This site on a carrier domain-containing protein from Bacteroidota posed a problem of charge. Glutamates and aspartates crowded its helices and loops, with a few small or aliphatic side chains among them. Covering such a surface means taking water away from carboxylates and backbone groups, a cost that a binder has to repay.

Target sequence: MERKEIMAELEKIFAEALQEEQVTLTDETTAADVEGWDSVSNMIIISEVEKHFGLKLKLREIIRMKNVGALCDLIVEKTNK

Starting antibody Fv: VH: QVQLVQSGAEVKKPGASVKVSCKASGYTFTSYKIHWVRQAPGQGLEWMGYIRPNSGGTSYHQNFKDRVTMTRDTSISTAYMELSRLRSDDTAVYYCARLRLGLDPDPNSGIWGQGTTVTVSS VL: DIVMSQSPSSLSASVGDRVTITCKSSQSLVYKFINIDFLAWYQQKPGKSPKLLIYWASTRQSGVPDRFSGSGSGTDFTLTISSLQPEDFATYYCQQYKRRYTFGQGTKLEIK

Co-folded model of the target and the binder:
């Protein structure tokens, strides 16, 4: 799955979880950049990413994610093996 | 302290435009949408739209889409709402507000500016 | 738009009374992923900006007295004031924040 396509699916997941009409994400996007992205919604977003892409994120991977780019990198890695 | 401080009252003639400012303090301005809500005399609250200060992206209610422009200046943490082609029924108090409450809202959620009275008369 | 309808439009009551205000939405306000509702209640006194009382349909905002309570789920919501105080005479609005933010038309609470 191409990185661009993964980012588009992430935008849909974020929008639904955050109750937004749309969300625009970049590799540099952090929780501080997105209204409503808090500790509770983060857990929901991670769960939906795991379901949508059919993957599992380890606690260490979740804790170390600094931005959306890091999440996207993990998805690419776990879906392109 | 989170505050939204608005510009002063305006008196306008029909056909003119008005631009109301909303200066934010006490929080990271770019992290939260600024909403605009108006209230005509003796009437309820009417949501007009919002701006995302980080991107400048907007969403307008269809009743205002053709006449409203929302902007911001991040260097002075200020949002603006401009309403053009004013009519007498645009006479109202105009509020800026943070309306998003999130899943884990902080104590400053639901903060409103003091309101700006705009009177449109010939 | 999600249409919000309040009832009654106005009511008169005495200090110490228990009052109930209802709000109905045209669509479910339930959050898909956990069991909460995106419904808020605001109090507005003449000449003042609205003040948030309740969010998630039933959670009191910090500093709001215990006599204010919210209930309901889905499309039907209720604000209850268990024992009216003189300072509670105001107009009350429900508001949905699930999508595009709309307000009920308001309920004016007057002293009898």
């Amino acid at each position: 799955m191409e990185r661009k396509e993964i980012m588009a699916e992430l935008e849909k997941i974020f929008a639904e979880a955050l109750q937004e009409e749309q969300v625009t994400l970049t590799d540099e996007t952090t929780a501080a950049d997105v209204e409503g992205w808090d500790s509770v919604s983060n857990m929901i977003i991670i769960s939906e990413v795991e379901k949508h892409f059919g993957l599992k994120l380890k606690l260490r991977e979740i804790i170390r994610m600094k931005n959306v780019g890091a999440l996207c990198d993990l998805i690419v890695e776990k879906t392109n093996k | 302290q989170v505050q939204l401080v608005q510009s002063g009252a305006e008196v306008k003639k029909p056909g003119a435009s008005v631009k109301v400012s909303c200066k934010a303090s006490g929080y990271t301005f770019t992290s939260y949408k600024i909403h605009w809500v108006r209230q005509a005399p003796g009437q309820g609250l009417e949501w007009m739209g919002y701006i995302r200060p980080n991107s400048g992206g907007t969403s307008y209610h269809q009743n205002f889409k053709d006449r409203v422009t929302m902007t911001r200046d991040t260097s002075i943490s200020t949002a603006y709402m401009e309403l053009s082609r004013l009519r007498s029924d645009d006479t109202a108090v105009y509020y800026c507000a943070r309306l998003r409450l999130g899943l884990d809202p902080d104590p400053n959620s639901g903060i409103w500016g003091q309101g700006t009275t705009v009177t449109v008369s010939s | 738009d999600i249409v919000m309808s309040q009832s009654p439009s106005s009511l008169s009551a005495s200090v110490g009374d228990r009052v109930t205000i209802t709000c109905k939405s045209s669509q479910s306000l339930v959050y898909k992923f956990i069991n909460i509702d995106f419904l808020a209640w605001y109090q507005q006194k003449p000449g003042k900006s609205p003040k948030l009382l309740i969010y998630w349909a039933s959670t009191r905002q910090s500093g709001v007295p215990d006599r204010f309570s919210g209930s309901g789920s889905g499309t039907d919501f209720t604000l209850t004031i268990s024992s009216l105080q003189p300072e509670d005479f105001a107009t009350y609005y429900c508001q949905q924040y699930k999508r595009r933010y709309t307000f009920g038309q308001g309920t004016k609470l007057e002293i009898k």

All structures and outcomes described here were computed predictions, and none was measured. Binder residues carry the prefix VH or VL and are numbered sequentially along each chain, while residues without a prefix belong to the target. A script made each round's edits on the parent, the best design up to that point.

## Round 1: VH K33N + VL F33N

VH K33, in CDR-H1, formed salt bridges with E20 and E35, and also held E35 through packing and a backbone hydrogen bond. VL F33, in CDR-L1, lay against E16, A17, I44 and E48. Both became asparagine.

The predicted effect was strongly negative, and the parent stayed. The variant could not be placed reliably on the target. Losing a positive charge and an aromatic surface probably weakened two regions at once, although their shares could not be separated.

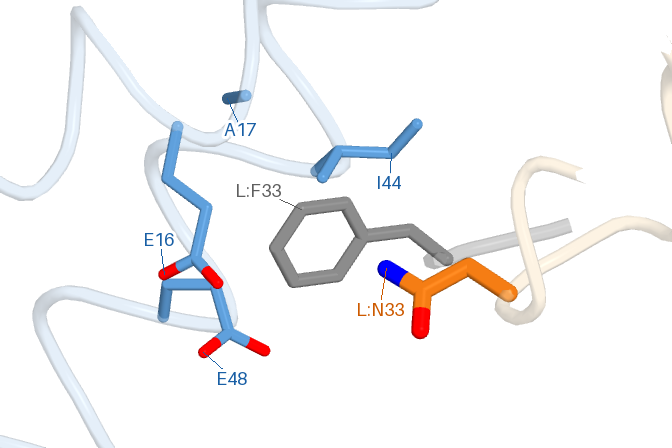
VL F33N laid onto the parent's pose near E16, A17, I44 and E48, with the old side chain gray, the new one orange and target residues blue. These views use one predicted model apiece and draw its polar contacts as dashes; the text follows the consensus of the predictions, so the two can differ.

## Round 2: VH K33T

VH K33, the lysine bridging E20 and E35, was changed on its own to threonine. This had a negative predicted effect and was dropped. No dependable pose emerged, but the single edit showed that the lysine mattered, presumably because a short, neutral side chain could neither span two carboxylates nor offset their charge.

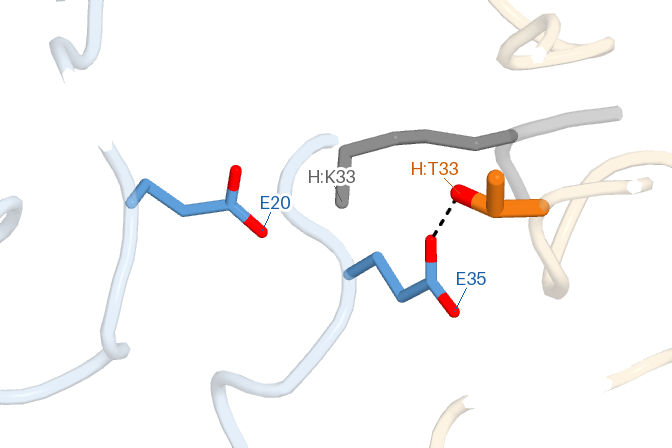
VH K33T beside target E20 and E35.

## Round 3: VH R100D + VL K32N

VH R100, in CDR-H3, hydrogen-bonded to the L18 backbone, paired with E20 and rested on E35 and G36. VL K32, in CDR-L1, lay along E16 in a salt bridge. They became aspartate and asparagine, respectively.

The pair was rejected for a large negative predicted effect, with the binding geometry left uncertain. Removing two cations while adding a carboxylate near E20 and E35 likely turned attraction into repulsion.

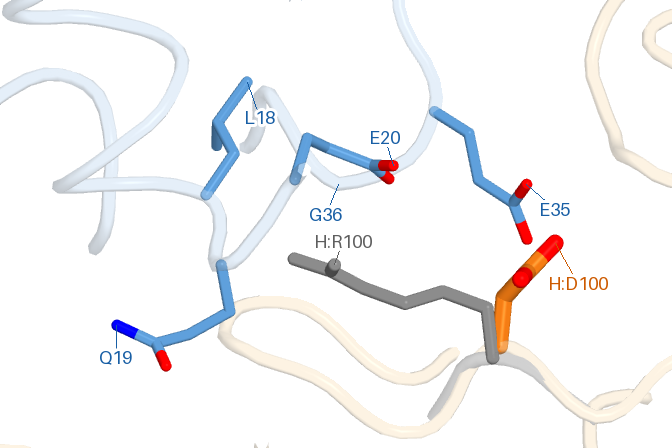
VH R100D laid onto the parent's pose, with L18, Q19, E20, E35 and G36.

## Round 4: VH D104S

Serine replaced VH D104, a CDR-H3 aspartate that sat against D38 and made a backbone hydrogen bond to it. The predicted effect was positive, and the variant became the parent.

VH S104 kept both contacts and added another hydrogen bond to D38, while VH R100 lost its salt bridge with E20. The likely benefit was that a hydroxyl donor now faced the target carboxylate in place of a like charge.

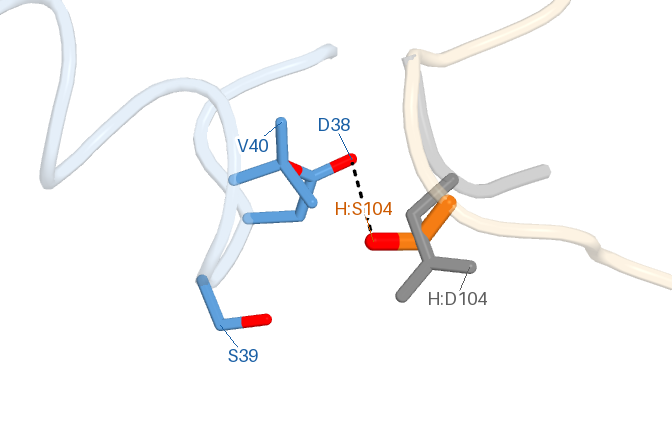
VH D104S beside target D38, S39 and V40.

## Round 5: VH N54D + VH R100G

VH N54, in CDR-H2, hydrogen-bonded to the D33 backbone and was changed to aspartate. VH R100, which still held the L18 backbone and touched E35, was cut to glycine.

Together they had a strongly negative predicted effect and were discarded. The complex was too uncertain to read. An added acid near D33, the missing arginine and a more flexible CDR-H3 were all plausible causes.

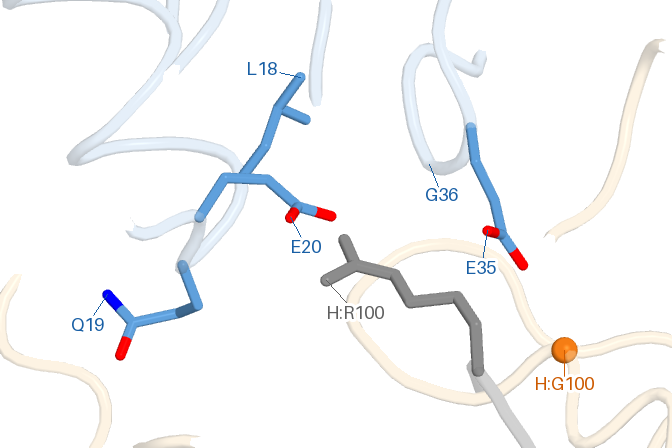
VH R100G superimposed on the parent's pose, near L18, Q19, E20, E35 and G36.

## Round 6: VH S104P + VL K32N

Proline replaced VH S104, the hydrogen-bonding partner of D38, and asparagine replaced VL K32, the salt-bridge partner of E16. The predicted effect came out negative, so the parent stood.

There was no trustworthy pose to inspect. Proline has neither a backbone NH nor a hydroxyl to offer D38, and asparagine has no charge for E16, so either edit could have been responsible.

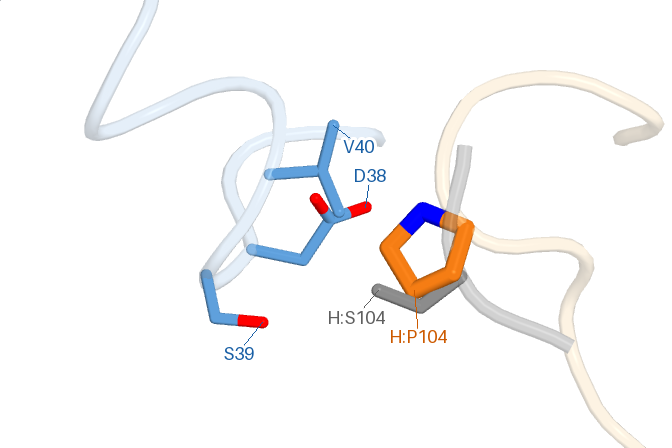
VH S104P with target D38, S39 and V40.

## Round 7: VH Y32H

VH Y32, a CDR-H1 tyrosine resting against E35, became histidine. The predicted effect was roughly neutral, and the edit was not carried forward.

The smaller ring still leaned on E35, suggesting that either ring could supply this contact. Elsewhere, VH R100 regained its salt bridge with E20, and VH S31 lost its hydrogen bond to the A32 backbone.

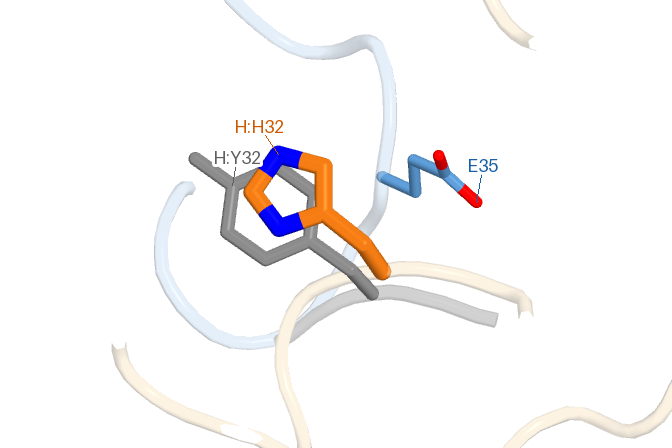
VH Y32H next to target E35.

## Round 8: VH R100H + VL F33R

VH R100, in contact with the L18 backbone and E35, became histidine. VL F33, which covered E16, A17, I44 and E48, became arginine. A large negative predicted effect ruled the pair out.

The variant had no well-defined placement. Histidine is shorter than arginine and mostly uncharged, and a guanidinium probably suited A17 and I44 poorly. Having an arginine somewhere near target acids was evidently not enough.

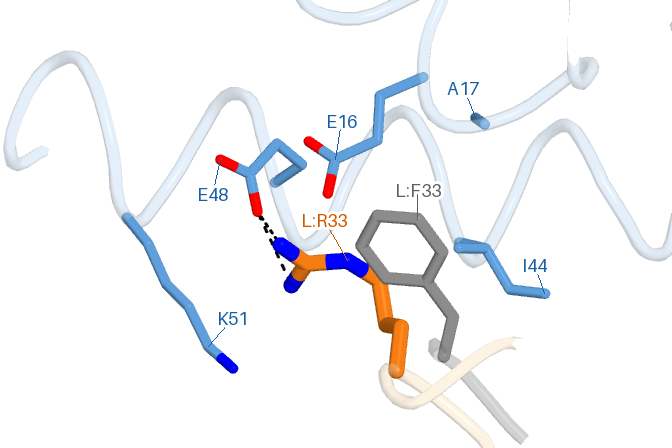
VL F33R among target E16, A17, I44, E48 and K51.

## Round 9: VL K32F + VL F33P

These CDR-L1 neighbours shared E16: VL K32 formed a salt bridge with it, and VL F33 spread from it across A17, I44 and E48. They became phenylalanine and proline.

The predicted effect was strongly negative, leaving the parent in place. New contacts could not be assigned with confidence. A ring one position earlier apparently did not make up for the lost ring and charge, and proline may also have distorted the loop.

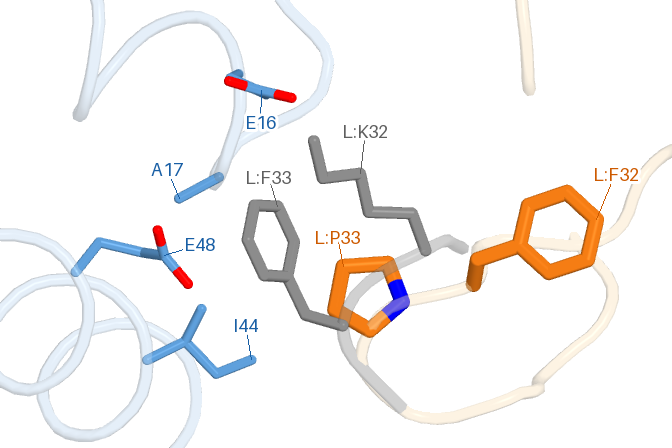
VL K32F + VL F33P with target E16, A17, I44 and E48.

## Round 10: VH R52Y + VH L101I

VH R52, in CDR-H2, formed a salt bridge with E20 and was changed to tyrosine. VH L101, in CDR-H3, had no consistent target contact and became isoleucine. With a positive predicted effect, this variant took over as the parent.

VH Y52 hydrogen-bonded to the backbone of D33, V34 and E35 and nestled against D33 and E35, while VH I101 still lacked a lasting contact. VH N54 shifted its hydrogen bond from the backbone of D33 to the side chain, and VH R100 paired with E20 again. The old arginine may have been dispensable because other cations served E20, but neither edit could be credited alone.

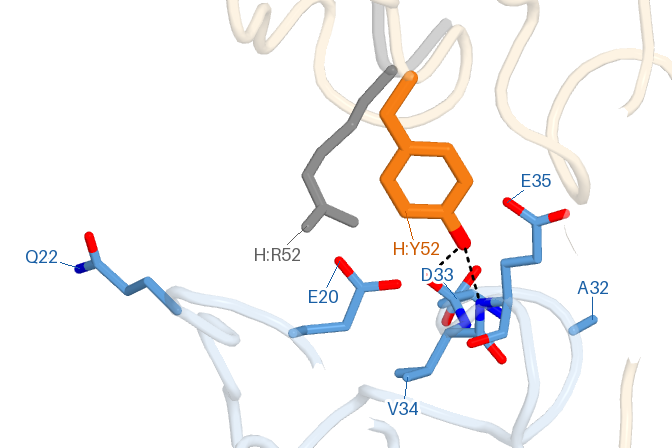
VH R52Y with target E20, Q22, A32, D33, V34 and E35.

## Round 11: VH S31I

VH S31, in CDR-H1, hydrogen-bonded to the A32 backbone. Changing it to isoleucine had a negative predicted effect, and serine was retained.

VH I31 touched A32 and D33 but made no hydrogen bond. VH Y52 also lost its packing against D33 and E35, and VH N54 its bond to D33. The branched side chain seemed to gain its contacts by disturbing its neighbours' fit.

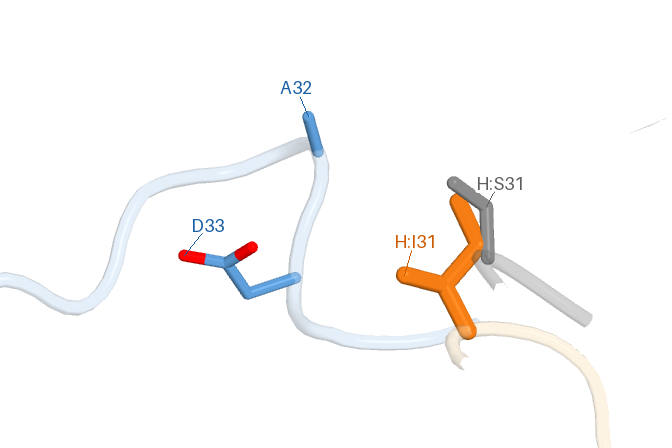
VH S31I beside target A32 and D33.

## Round 12: VH N54T + VH L103I

Threonine replaced VH N54, which hydrogen-bonded to D33. Isoleucine replaced VH L103, a CDR-H3 residue that lay on V40 and S41 and made a backbone hydrogen bond to D38. The predicted effect was negative, and neither edit was kept.

VH T54 had no stable contact. VH I103 still met V40 and S41 but lost the bond to D38, and VH S104 lost its own backbone bond and packing there. Branching close to the backbone may have fitted poorly in either loop.

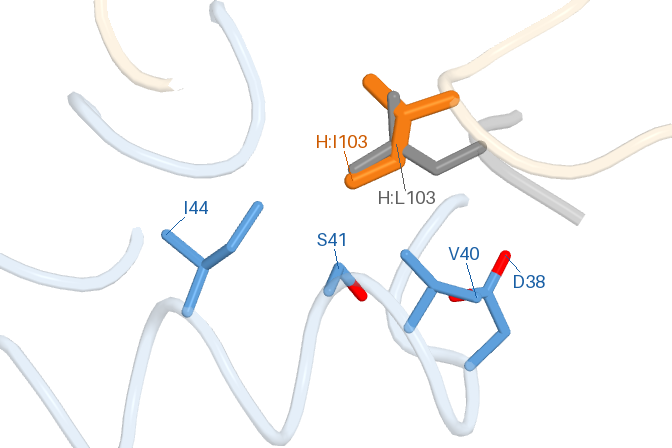
VH L103I with target D38, V40, S41 and I44.

## Round 13: VH Y52L + VL F38L

Two aromatic residues became leucine: VH Y52, which bonded to the backbone from D33 to E35, and VL F38, which rested on Q19 from CDR-L1. The predicted effect was about neutral, and the parent was kept.

VL L38 still reached Q19. VH L52 made no persistent contact, and VH N54 lost its bond to D33. That so little followed suggested that the tyrosine's hydrogen bonds contributed less than their appearance implied.

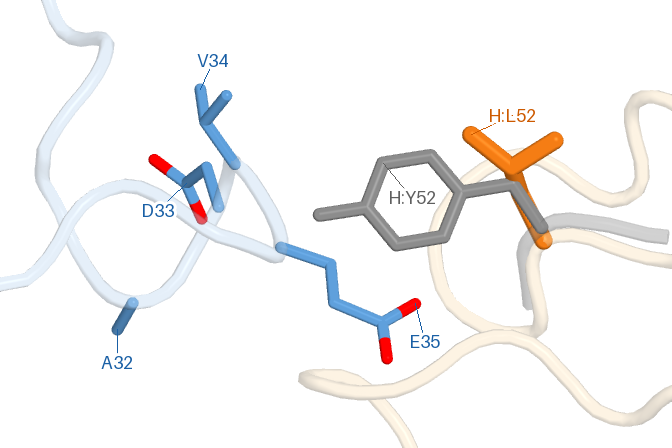
VH Y52L near target A32, D33, V34 and E35.

## Round 14: VH Y52Q

VH Y52, with the same contacts along D33, V34 and E35, was changed alone to glutamine. Essentially no predicted effect followed, and tyrosine stayed.

VH Q52 only grazed D33, and VH N54 switched back to the D33 backbone. The tyrosine therefore looked replaceable. The gain in round 10 may have owed more to removing the arginine or to VH L101I, a question the contacts did not settle.

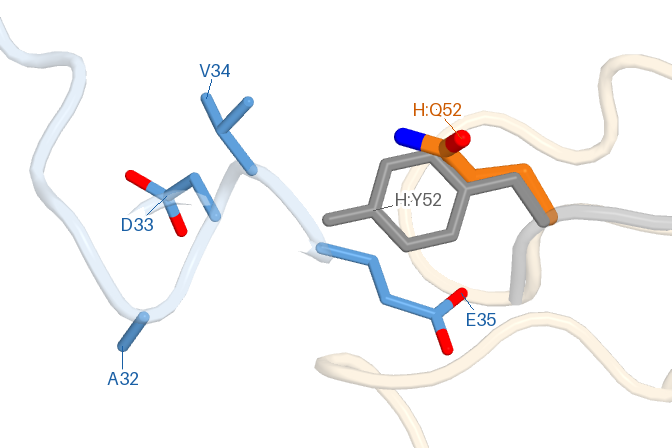
VH Y52Q near target A32, D33, V34 and E35.

## Round 15: VL F33G + VL R100Y

Glycine replaced VL F33, the ring over E16, A17, I44 and E48. Tyrosine replaced VL R100, which formed a salt bridge with E21 from CDR-L3. The predicted effect was negative and large, and the variant was set aside.

Its position on the target was unresolved. Glycine presumably left the helical patch uncovered, and tyrosine could not replace the charge facing E21.

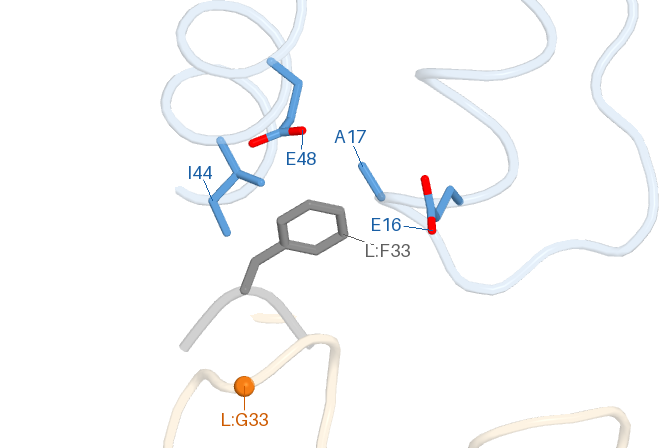
VL F33G laid onto the parent's pose, with E16, A17, I44 and E48.

## Round 16: VH Y32H + VH S55N

VH Y32, still lying against E35, became histidine. VH S55, a CDR-H2 residue without a regular target contact, became asparagine. The predicted effect was positive, making this the new parent.

VH H32 now hydrogen-bonded to E35, VH N55 made no consistent contact, and VH S104 lost its packing against D38. The new bond may have helped. However, the same histidine had been neutral in round 7, so the gain could have depended on VH N55 or on the edits adopted in between.

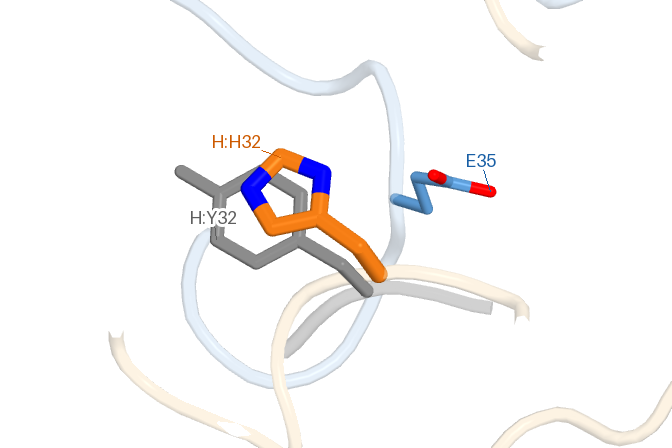
VH Y32H beside target E35.

## Round 17: VH K33H + VH L103N

VH K33, the partner of both E20 and E35, became histidine, and VH L103, seated on V40 and S41, became asparagine. A strongly negative predicted effect left the parent unchanged.

VH H33 kept the backbone bond to E35 and added another hydrogen bond, but both salt bridges were gone. VH N103 touched only V40, and VH H32 gained packing against E35. Hydrogen bonding was probably a poor substitute for charge, and an amide a poor partner for valine.

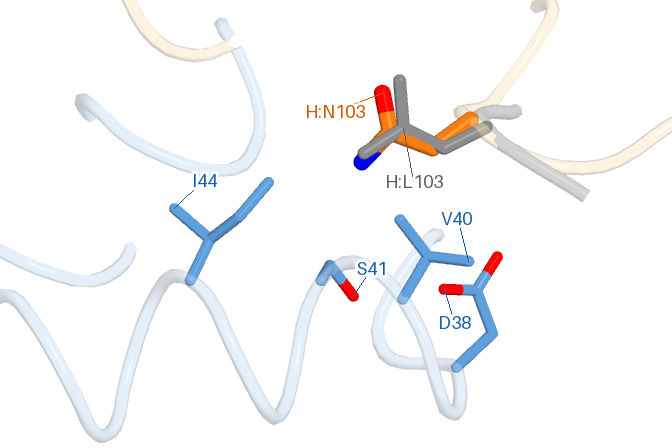
VH L103N with target D38, V40, S41 and I44.

## The resulting design

The best design came from round 16 and carried VH Y32H + VH R52Y + VH S55N + VH L101I + VH D104S, with VL unchanged. Relative to the start, the predicted effect was strongly positive, and the modelled interface was moderately confident.

Final sequence: VH: QVQLVQSGAEVKKPGASVKVSCKASGYTFTSHKIHWVRQAPGQGLEWMGYIYPNNGGTSYHQNFKDRVTMTRDTSISTAYMELSRLRSDDTAVYYCARLRIGLSPDPNSGIWGQGTTVTVSS VL: DIVMSQSPSSLSASVGDRVTITCKSSQSLVYKFINIDFLAWYQQKPGKSPKLLIYWASTRQSGVPDRFSGSGSGTDFTLTISSLQPEDFATYYCQQYKRRYTFGQGTKLEIK

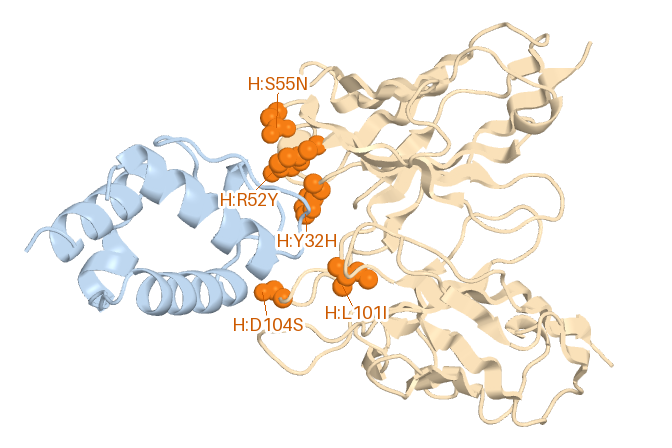
The whole final complex, with the target pale blue, the binder pale orange and side chains that differ from the start as orange spheres.

## What this target wanted

The predictions favored long, positively charged side chains placed against particular carboxylates. The clearest case was VH K33 between E20 and E35. VH R100 by L18 and E20, VL K32 by E16 and VL R100 by E21 fitted the pattern, although they were edited only alongside other residues. With the same caveat, the predictions favored nonpolar cover from VL F33 over A17 and I44, and from VH L103 over V40. VL Y31 also lay on A17, Q19 and I44 but was never varied.

Neutral hydrogen-bond donors suited other contacts with acids, most clearly VH S104 at D38, and more tentatively VH H32 at E35 and VH N54 at D33. VH position 52 tolerated tyrosine, glutamine and, in a paired edit, leucine.

The changes to avoid, by these predictions, were placing an acid opposite a target acid, stripping the cations listed above and putting a bulky, branched residue at VH position 31. Every variant that introduced proline or glycine into a contacting loop also fared worse, though always in company with another edit.